A tryptophan, its broad indole ring carried on a loop, is the most distinctive residue of this site on an acetyltransferase. The site also includes aliphatic side chains on strands, glycine-containing loops and a helical stretch bearing arginines. The binder is a helical minibinder of 83 residues. All structures and effects on binding described here are computed, and none has been measured.

Target sequence: MFLYGASGHAKVIIDILRAGHESIEALFDDNVEVTSLLGHPVLRPSEVRGPLIVSIGNNRIRKRIVDTLSVEFGCAIHPLSIVSELADIGEGSVVMQGSIIQVCAQVGRHCIINTGASVDHECVIEDYVHISPHSTLCGNVLVGEGSWIGAGTTIIPGVKIGKWSVIGAGSVVTKDIPDHVLAVGNKCKIIKSI

Starting binder sequence: MSLTKAQRERRRAAFRLAQEKGFDKYAKFLDNVKGLTDDESYGLGALAMGVHQPGALTEDTVDEAFLDIPERVVDEMVAALNS

Here is the predicted structure of the unmutated complex.
């Protein structure tokens, strides 16, 4: 496995891969000051190779990097996550320890399902979505491409979150959220377009 | 895609200033800033999570949110927060 991005997020992915007994060959990063991470070499991204995980937390940057590459993408699924055999997980996605992905949930490409997050039955998580730690998505929730759900957020059944929106940490989302907004609070309210 | 050490430190200081001045003032800066790309808007929106709820972002996440933010926008942010 190769990683693109030598960050704190990459350290978590290294830990997942080690727990799954997967080899890590190298990381790629543009920052010339970084030469190793947790005992693995960090290389300049002159010839990026797969299988690759883009280990960048920012959803727009992660997508931009993926869009520039023609490589095979891998997955990192922690052995202590609970993933239904009837759920689907797209390439490049990362599933952290303690998370639960229920029956008929669909997780897209290059997603982050972070520590202890709960993705209930028939949820649809589009590409480049980040579900932050301990967030709870109830049944039949949709999260649009590139949206970031802040830590400890609860989304009630059937709610649709639009694309490229940011939901503040600790929110309780009781209504649909449109594309390209910042929304926060309990009950979650739209603050502005982004 | 990399910021220098000085650029990262300046941006982290601007973020701490936003946390100190509060979410309402940061949100007002977001309302007034112009000429942003989609990536810049998303990055500033992501920073709002950590301004609204201190401790919601890591240092790496703050750095990543600022990667696409030009010095002009950082200047405007600091000026608005100090106004």
């Amino acid at each position: 496995m190769f990683l693109y991005g030598a960050s704190g997020h990459a350290k978590v992915i290294i830990d997942i891969l080690r727990a799954g007994h997967e080899s890590i060959e190298a990381l790629f990063d543009d920052n010339v000051e970084v030469t190793s991470l947790l005992g693995h070499p960090v290389l300049r991204p002159s010839e990026v190779r797969g299988p690759l995980i883009v280990s960048i937390g920012n959803n727009r940057i992660r997508k931009r990097i993926v869009d520039t590459l023609s490589v095979e993408f891998g997955c990192a699924i922690h052995p202590l996550s609970i993933v239904s055999e009837l759920a689907d997980i797209g390439e490049g996605s990362v599933v952290m320890q303690g998370s639960i992905i229920q029956v008929c949930a669909q997780v897209g490409r290059h997603c982050i399902i972070n520590t202890g997050a709960s993705v209930d039955h028939e949820c649809v998580i589009e590409d480049y979505v980040h579900i932050s730690p301990h967030s709870t998505l109830c049944g039949n929730v949709l999260v649009g491409e590139g949206s970031w759900i802040g830590a400890g957020t609860t989304i009630i059944p059937g709610v649709k979150i639009g694309k490229w929106s940011v939901i503040g940490a600790g929110s309780v989302v009781t209504k649909d959220i449109p594309d390209h907004v910042l929304a926060v609070g309990n009950k979650c309210k739209i603050i502005k377009s982004i | 895609m990399s910021l220098t050490k000085a650029q990262r430190e300046r941006r982290r200081a601007a973020f701490r200033l936003a946390q100190e001045k509060g979410f309402d003032k940061y949100a007002k800066f977001l309302d007034n800033v112009k000429g942003l790309t989609d990536d810049e808007s998303y990055g500033l929106g992501a920073l709002a999570m950590g301004v609204h709820q201190p401790g919601a972002l890591t240092e790496d996440t703050v750095d990543e949110a600022f990667l696409d933010i030009p010095e002009r926008v950082v200047d405007e942010m600091v000026a608005a927060l100090n106004s």

In the starting model, binder helix 2 lies against target Leu182, Ile191 and Lys192. Helix 3 runs from target Arg60 past Val166 and Trp148 to Val184, and helix 4 meets the target backbone at Gly8, Gly57 and Asn58. Each design makes one mutation in the incumbent, the best binder so far, and is compared with it.

F23V, in helix 2, is predicted to diminish binding sharply. The binder's Phe23 rests against target Leu182 and Ile191, whereas valine keeps no stable contact, probably because it is too short to reach these strand residues. New hydrogen bonds, from the binder's Met1 backbone to target Asp30 and from binder Gln53 to the backbone of target Ala169, do not compensate. The starting binder remains the incumbent.

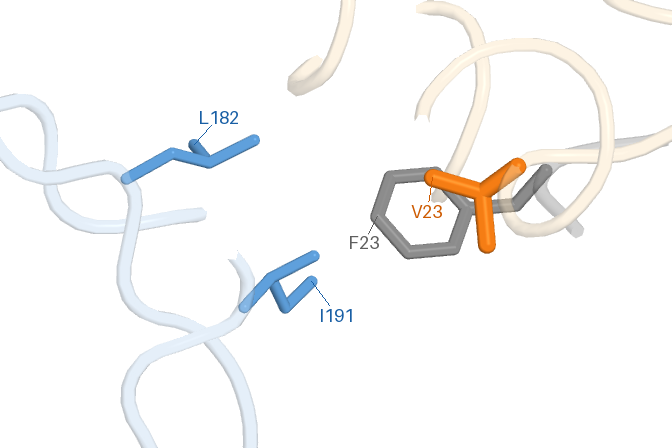
F23V beside target Leu182 and Ile191, with the old side chain in gray, the new one in orange and target residues in blue. Throughout, dashed lines are the polar contacts of just the one model drawn; some don't hold up in repeat predictions, and the text doesn't count them.

With Y42D, in helix 3, computed binding goes down steeply. Binder Tyr42 lies against target Asn59, Arg60, Trp164 and Val166, and hydrogen-bonds to Asn59 and the backbone of Gly146. The aspartate cannot be placed reliably, so its contacts are uncertain. A small charged group presumably cannot replace a ring that offers both a broad surface and a polar tip. Tyrosine stays.

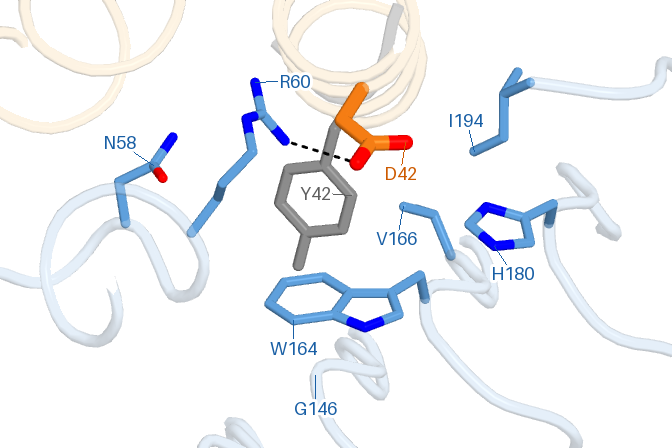
Y42D among target residues including Arg60, Gly146, Trp164 and Val166.

H52V, further along helix 3, leaves predicted binding about the same. Histidine touches target Val184, while valine touches target Ile191 instead. Binder Gln53 gains the hydrogen bond to target Ala169, and binder Ala48 loses contact with target Leu182. These exchanges may roughly cancel, and the mutation is not kept.

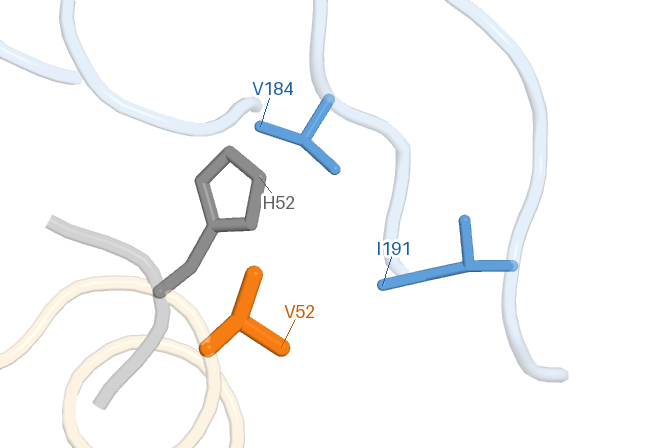
H52V with target Val184 and Ile191.

G45A, in the middle of helix 3, makes no appreciable difference to computed binding. Glycine only grazes target Val166, Leu182 and Ile194, and the added methyl group settles against them. There appears to be room for it, but the contacts do not explain why the extra packing brings no benefit. The incumbent keeps glycine.

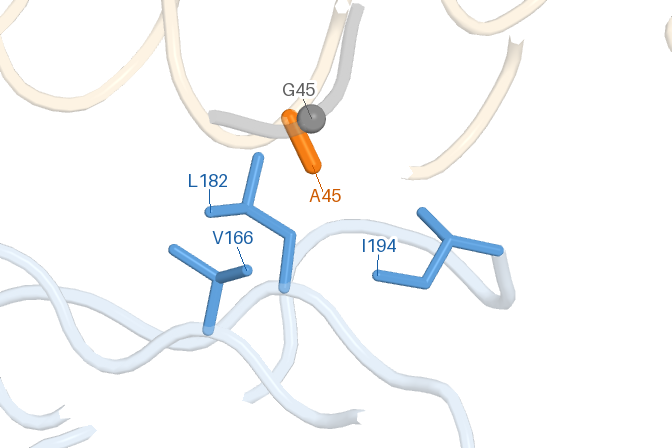
G45A with target Val166, Leu182 and Ile194.

A46V, at the next position, is predicted to boost binding. Both alanine and valine contact target Trp148, and the larger, branched side chain plausibly covers more of the indole. Nearby packing also shifts: binder Met49 trades target Gly150 for Val166, and binder Leu57 leaves Trp148. The gain may thus reflect a closer nonpolar fit across this patch. This design becomes the incumbent.

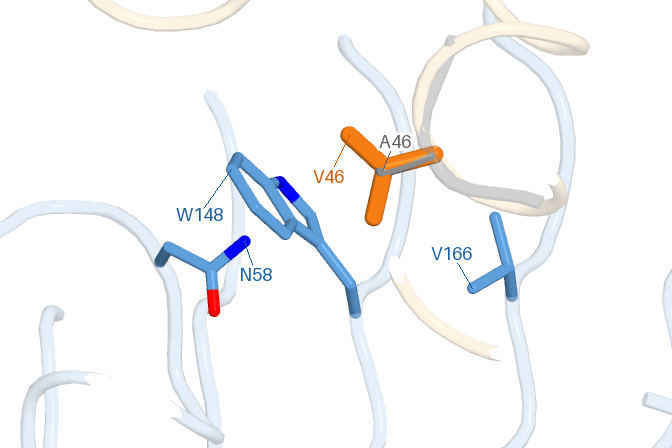
A46V with target Asn58, Trp148 and Val166.

With A27L, in helix 2, computed binding goes up. Alanine scarcely reaches target Ile191, whereas leucine lies against both Ile191 and Lys192. One turn from binder Phe23, the longer side chain probably extends the hydrophobic face presented to the target strand, where even lysine offers a nonpolar stem. Leu27 joins Val46 in the incumbent.

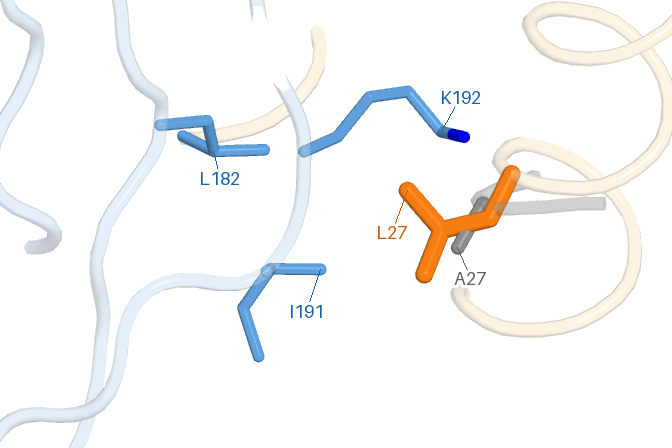
A27L with target Leu182, Ile191 and Lys192.

D38E, early in helix 3, is predicted to be neutral. Aspartate and glutamate alike only brush target Arg60, so lengthening the acid by a methylene creates no salt bridge in the model. The incumbent is unchanged.

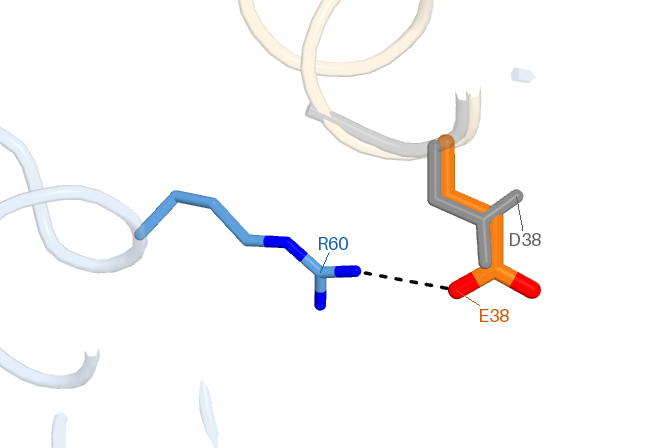
D38E with target Arg60.

L27P, in helix 2, is predicted to diminish binding greatly. Leucine's packing against target Ile191 and Lys192 disappears, and proline finds no lasting contact. Binder Ala48 also leaves target Leu182, while binder Gln53 gains its bond to target Ala169. Proline lacks the amide hydrogen needed for helical hydrogen bonding, so distortion of the helix may add to the cost of the lost packing. Leucine is retained.

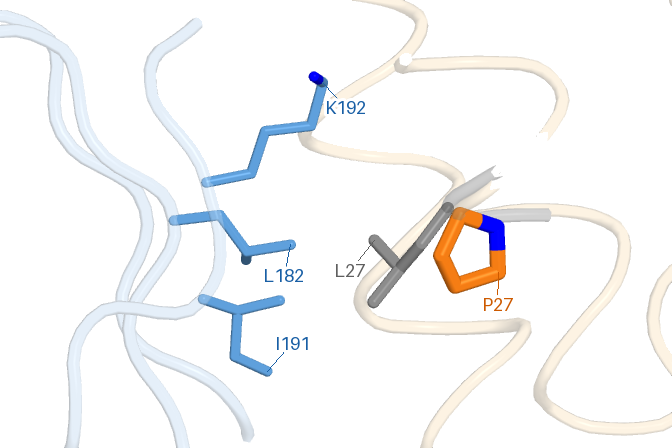
L27P with target Leu182, Ile191 and Lys192.

After D31G, also in helix 2, computed binding holds about level. The aspartate's salt bridge to target Lys192 gives way to a glancing contact, and binder Asp60 loses a contact that it makes with target Ser7 in the incumbent. The ion pair may be worth little because water competes for both charges. The mutation is not carried forward.

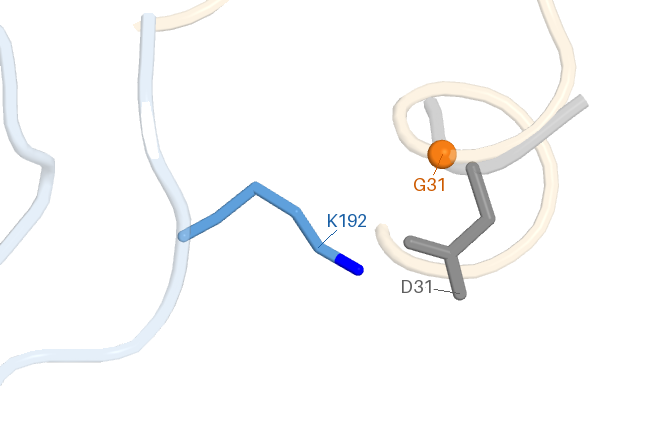
D31G with target Lys192.

E64R, in helix 4, sends computed binding far down. Binder Glu64 lies against target Asn58 and hydrogen-bonds to the backbone of Gly57 and Asn58. Arginine instead forms a salt bridge with target Asp29 and touches Ile56, while binder Asp60 loses both its contact with target Ser7 and its hydrogen bond to the Gly8 backbone. A carboxylate can accept hydrogen bonds from backbone amides and arginine's guanidinium cannot, which likely explains why the new ion pair is a poor trade. Glutamate stays.

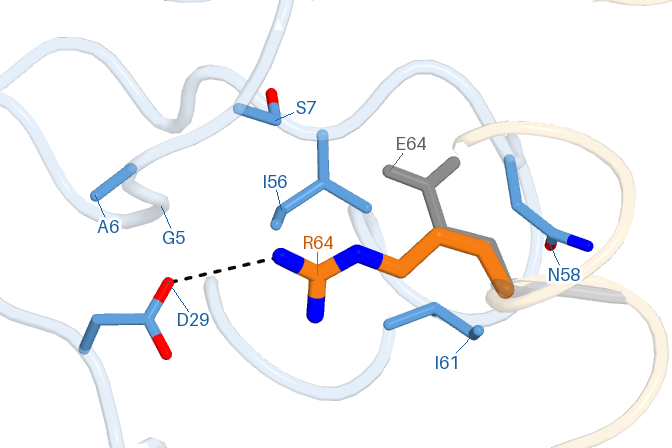
E64R among target residues including Ser7, Asp29, Ile56 and Asn58.

R8Q, in helix 1, leaves predicted binding essentially unchanged. Arginine pairs with target Glu33, whereas glutamine has no persistent partner, and binder Asp60 again slips off target Ser7. Neither interaction seems to contribute much. The incumbent keeps arginine.

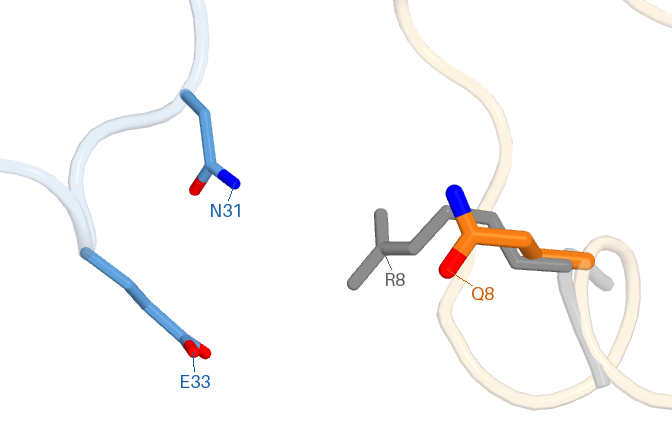
R8Q with target Asn31 and Glu33.

With F23A, in helix 2, computed binding goes down by a wide margin. In the incumbent, Phe23 contacts target Leu182 and Val184, and alanine holds neither. Binder Leu27, Ala48 and Asp60 also lose target Ile191, Leu182 and Ser7, respectively. New contacts from binder Gln53 to target Ala169 and from binder Leu57 to target Trp148 do not offset this. Together with F23V, the result suggests that a large side chain is needed to span the gap to the strands. Phenylalanine is retained.

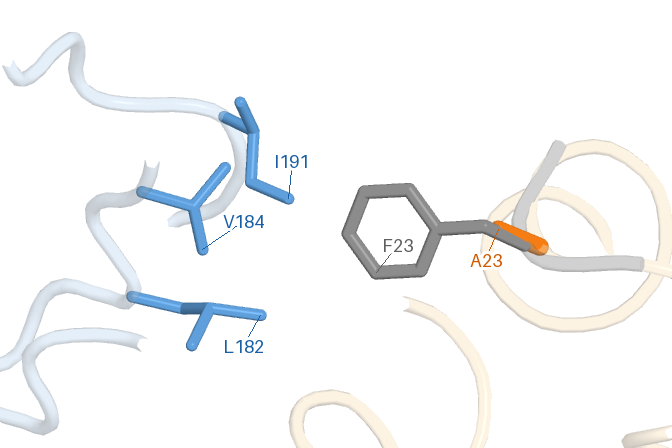
F23A with target Leu182, Val184 and Ile191.

H52M, in helix 3, is predicted to diminish binding. Methionine contacts target Val184 just as histidine does. Binder Ala48 loses target Leu182 and binder Gln53 gains the bond to target Ala169, but both shifts also accompany the neutral H52V. The contacts therefore do not account for the decline. Histidine stays.

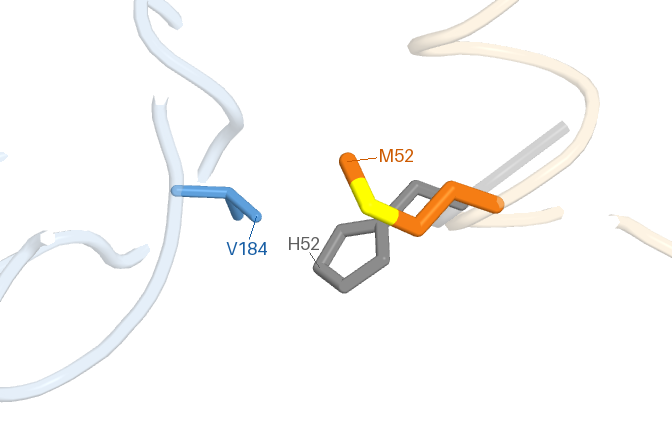
H52M with target Val184.

G43N, in helix 3, is predicted to boost binding. Glycine makes no consistent contact, whereas asparagine hydrogen-bonds to target Asn58, on the loop already held by binder Glu64. An amide can both donate and accept hydrogen bonds, which suits this polar patch, and replacing a flexible glycine may also steady the helix. The new incumbent carries Asn43 along with Leu27 and Val46.

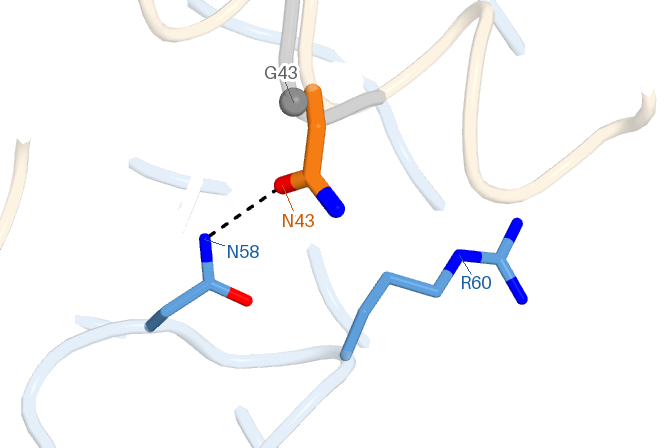
G43N with target Asn58 and Arg60.

With D68L, in the loop after helix 4, computed binding stays much as it was. Aspartate forms a salt bridge with target Arg64, while leucine leans on target Ile61 and Arg64. The binder's Met1 backbone also gains a hydrogen bond to target Asp30. Nonpolar contact appears to substitute about evenly for the ion pair, and the mutation is not adopted.

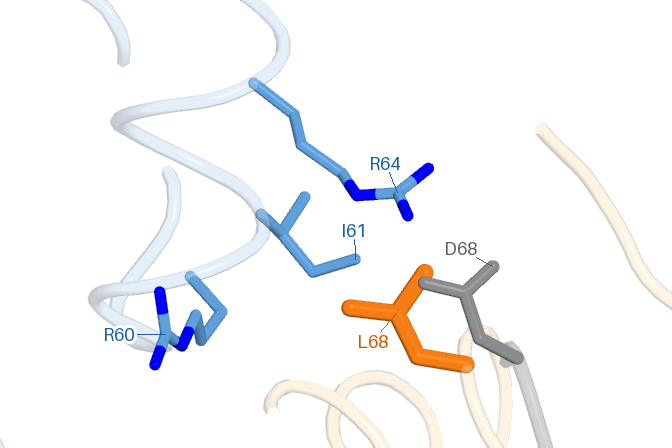
D68L with target Arg60, Ile61 and Arg64.

N32S, in helix 2, has no clear effect on predicted binding. Neither side chain engages the target in a sustained way, which probably explains the tolerance. Elsewhere, binder Leu27 picks up contact with target Lys192, while binder Arg8 and Asp60 let go of target Glu33 and Ser7, respectively. The incumbent stands.

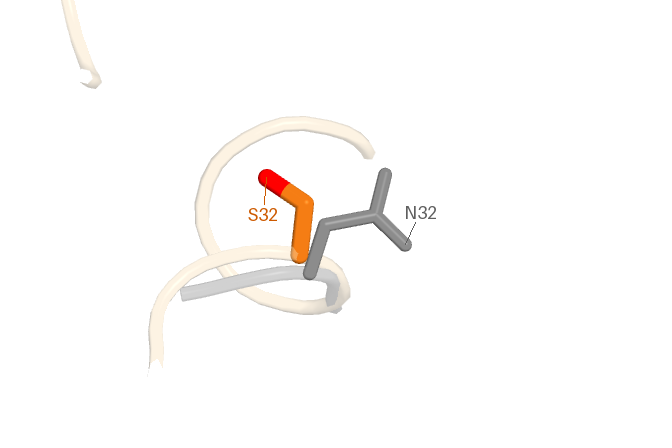
N32S, with no target residue near enough to be drawn.

The best design overall combines A27L, G43N and A46V, and its computed binding is far above that of the starting binder. Its interface is predicted with confidence.

Final binder sequence: MSLTKAQRERRRAAFRLAQEKGFDKYLKFLDNVKGLTDDESYNLGVLAMGVHQPGALTEDTVDEAFLDIPERVVDEMVAALNS

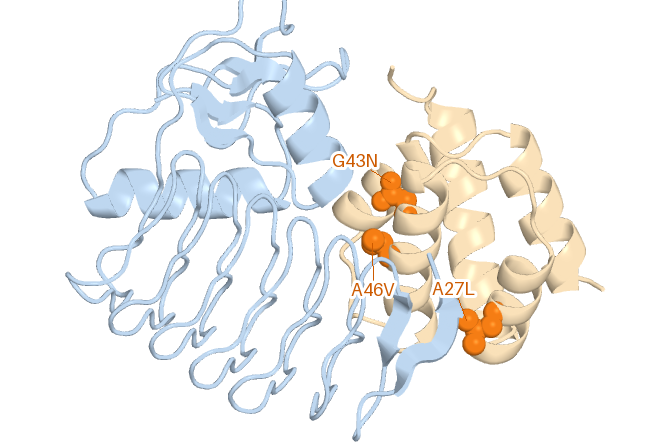
The final complex, with the target in pale blue, the binder in pale orange and the side chains introduced by A27L, G43N and A46V as orange spheres.

Against this target, the predictions favor a binder that covers the nonpolar surface and hydrogen-bonds to the neighboring loops. Facing target Leu182, Val184 and Ile191, they favor a bulky hydrophobe, here phenylalanine, at binder position 23 and leucine at 27. Against target Trp148, valine is preferred to alanine at binder position 46. On the polar side, they favor binder Tyr42, which combines ring packing with bonds to target Asn59 and Gly146, an amide at binder position 43 for target Asn58, and a carboxylate at binder position 64 for the backbone of target Gly57 and Asn58.

The salt bridges from binder positions 8, 31 and 68 each appear dispensable when changed singly, and positions 32, 38 and 45 tolerate the conservative mutations tried. The binder changes to avoid, according to the predictions, are small side chains at 23, proline within the helix at 27, aspartate in place of the ring at 42, charge reversal at 64 and, less severely, methionine at 52.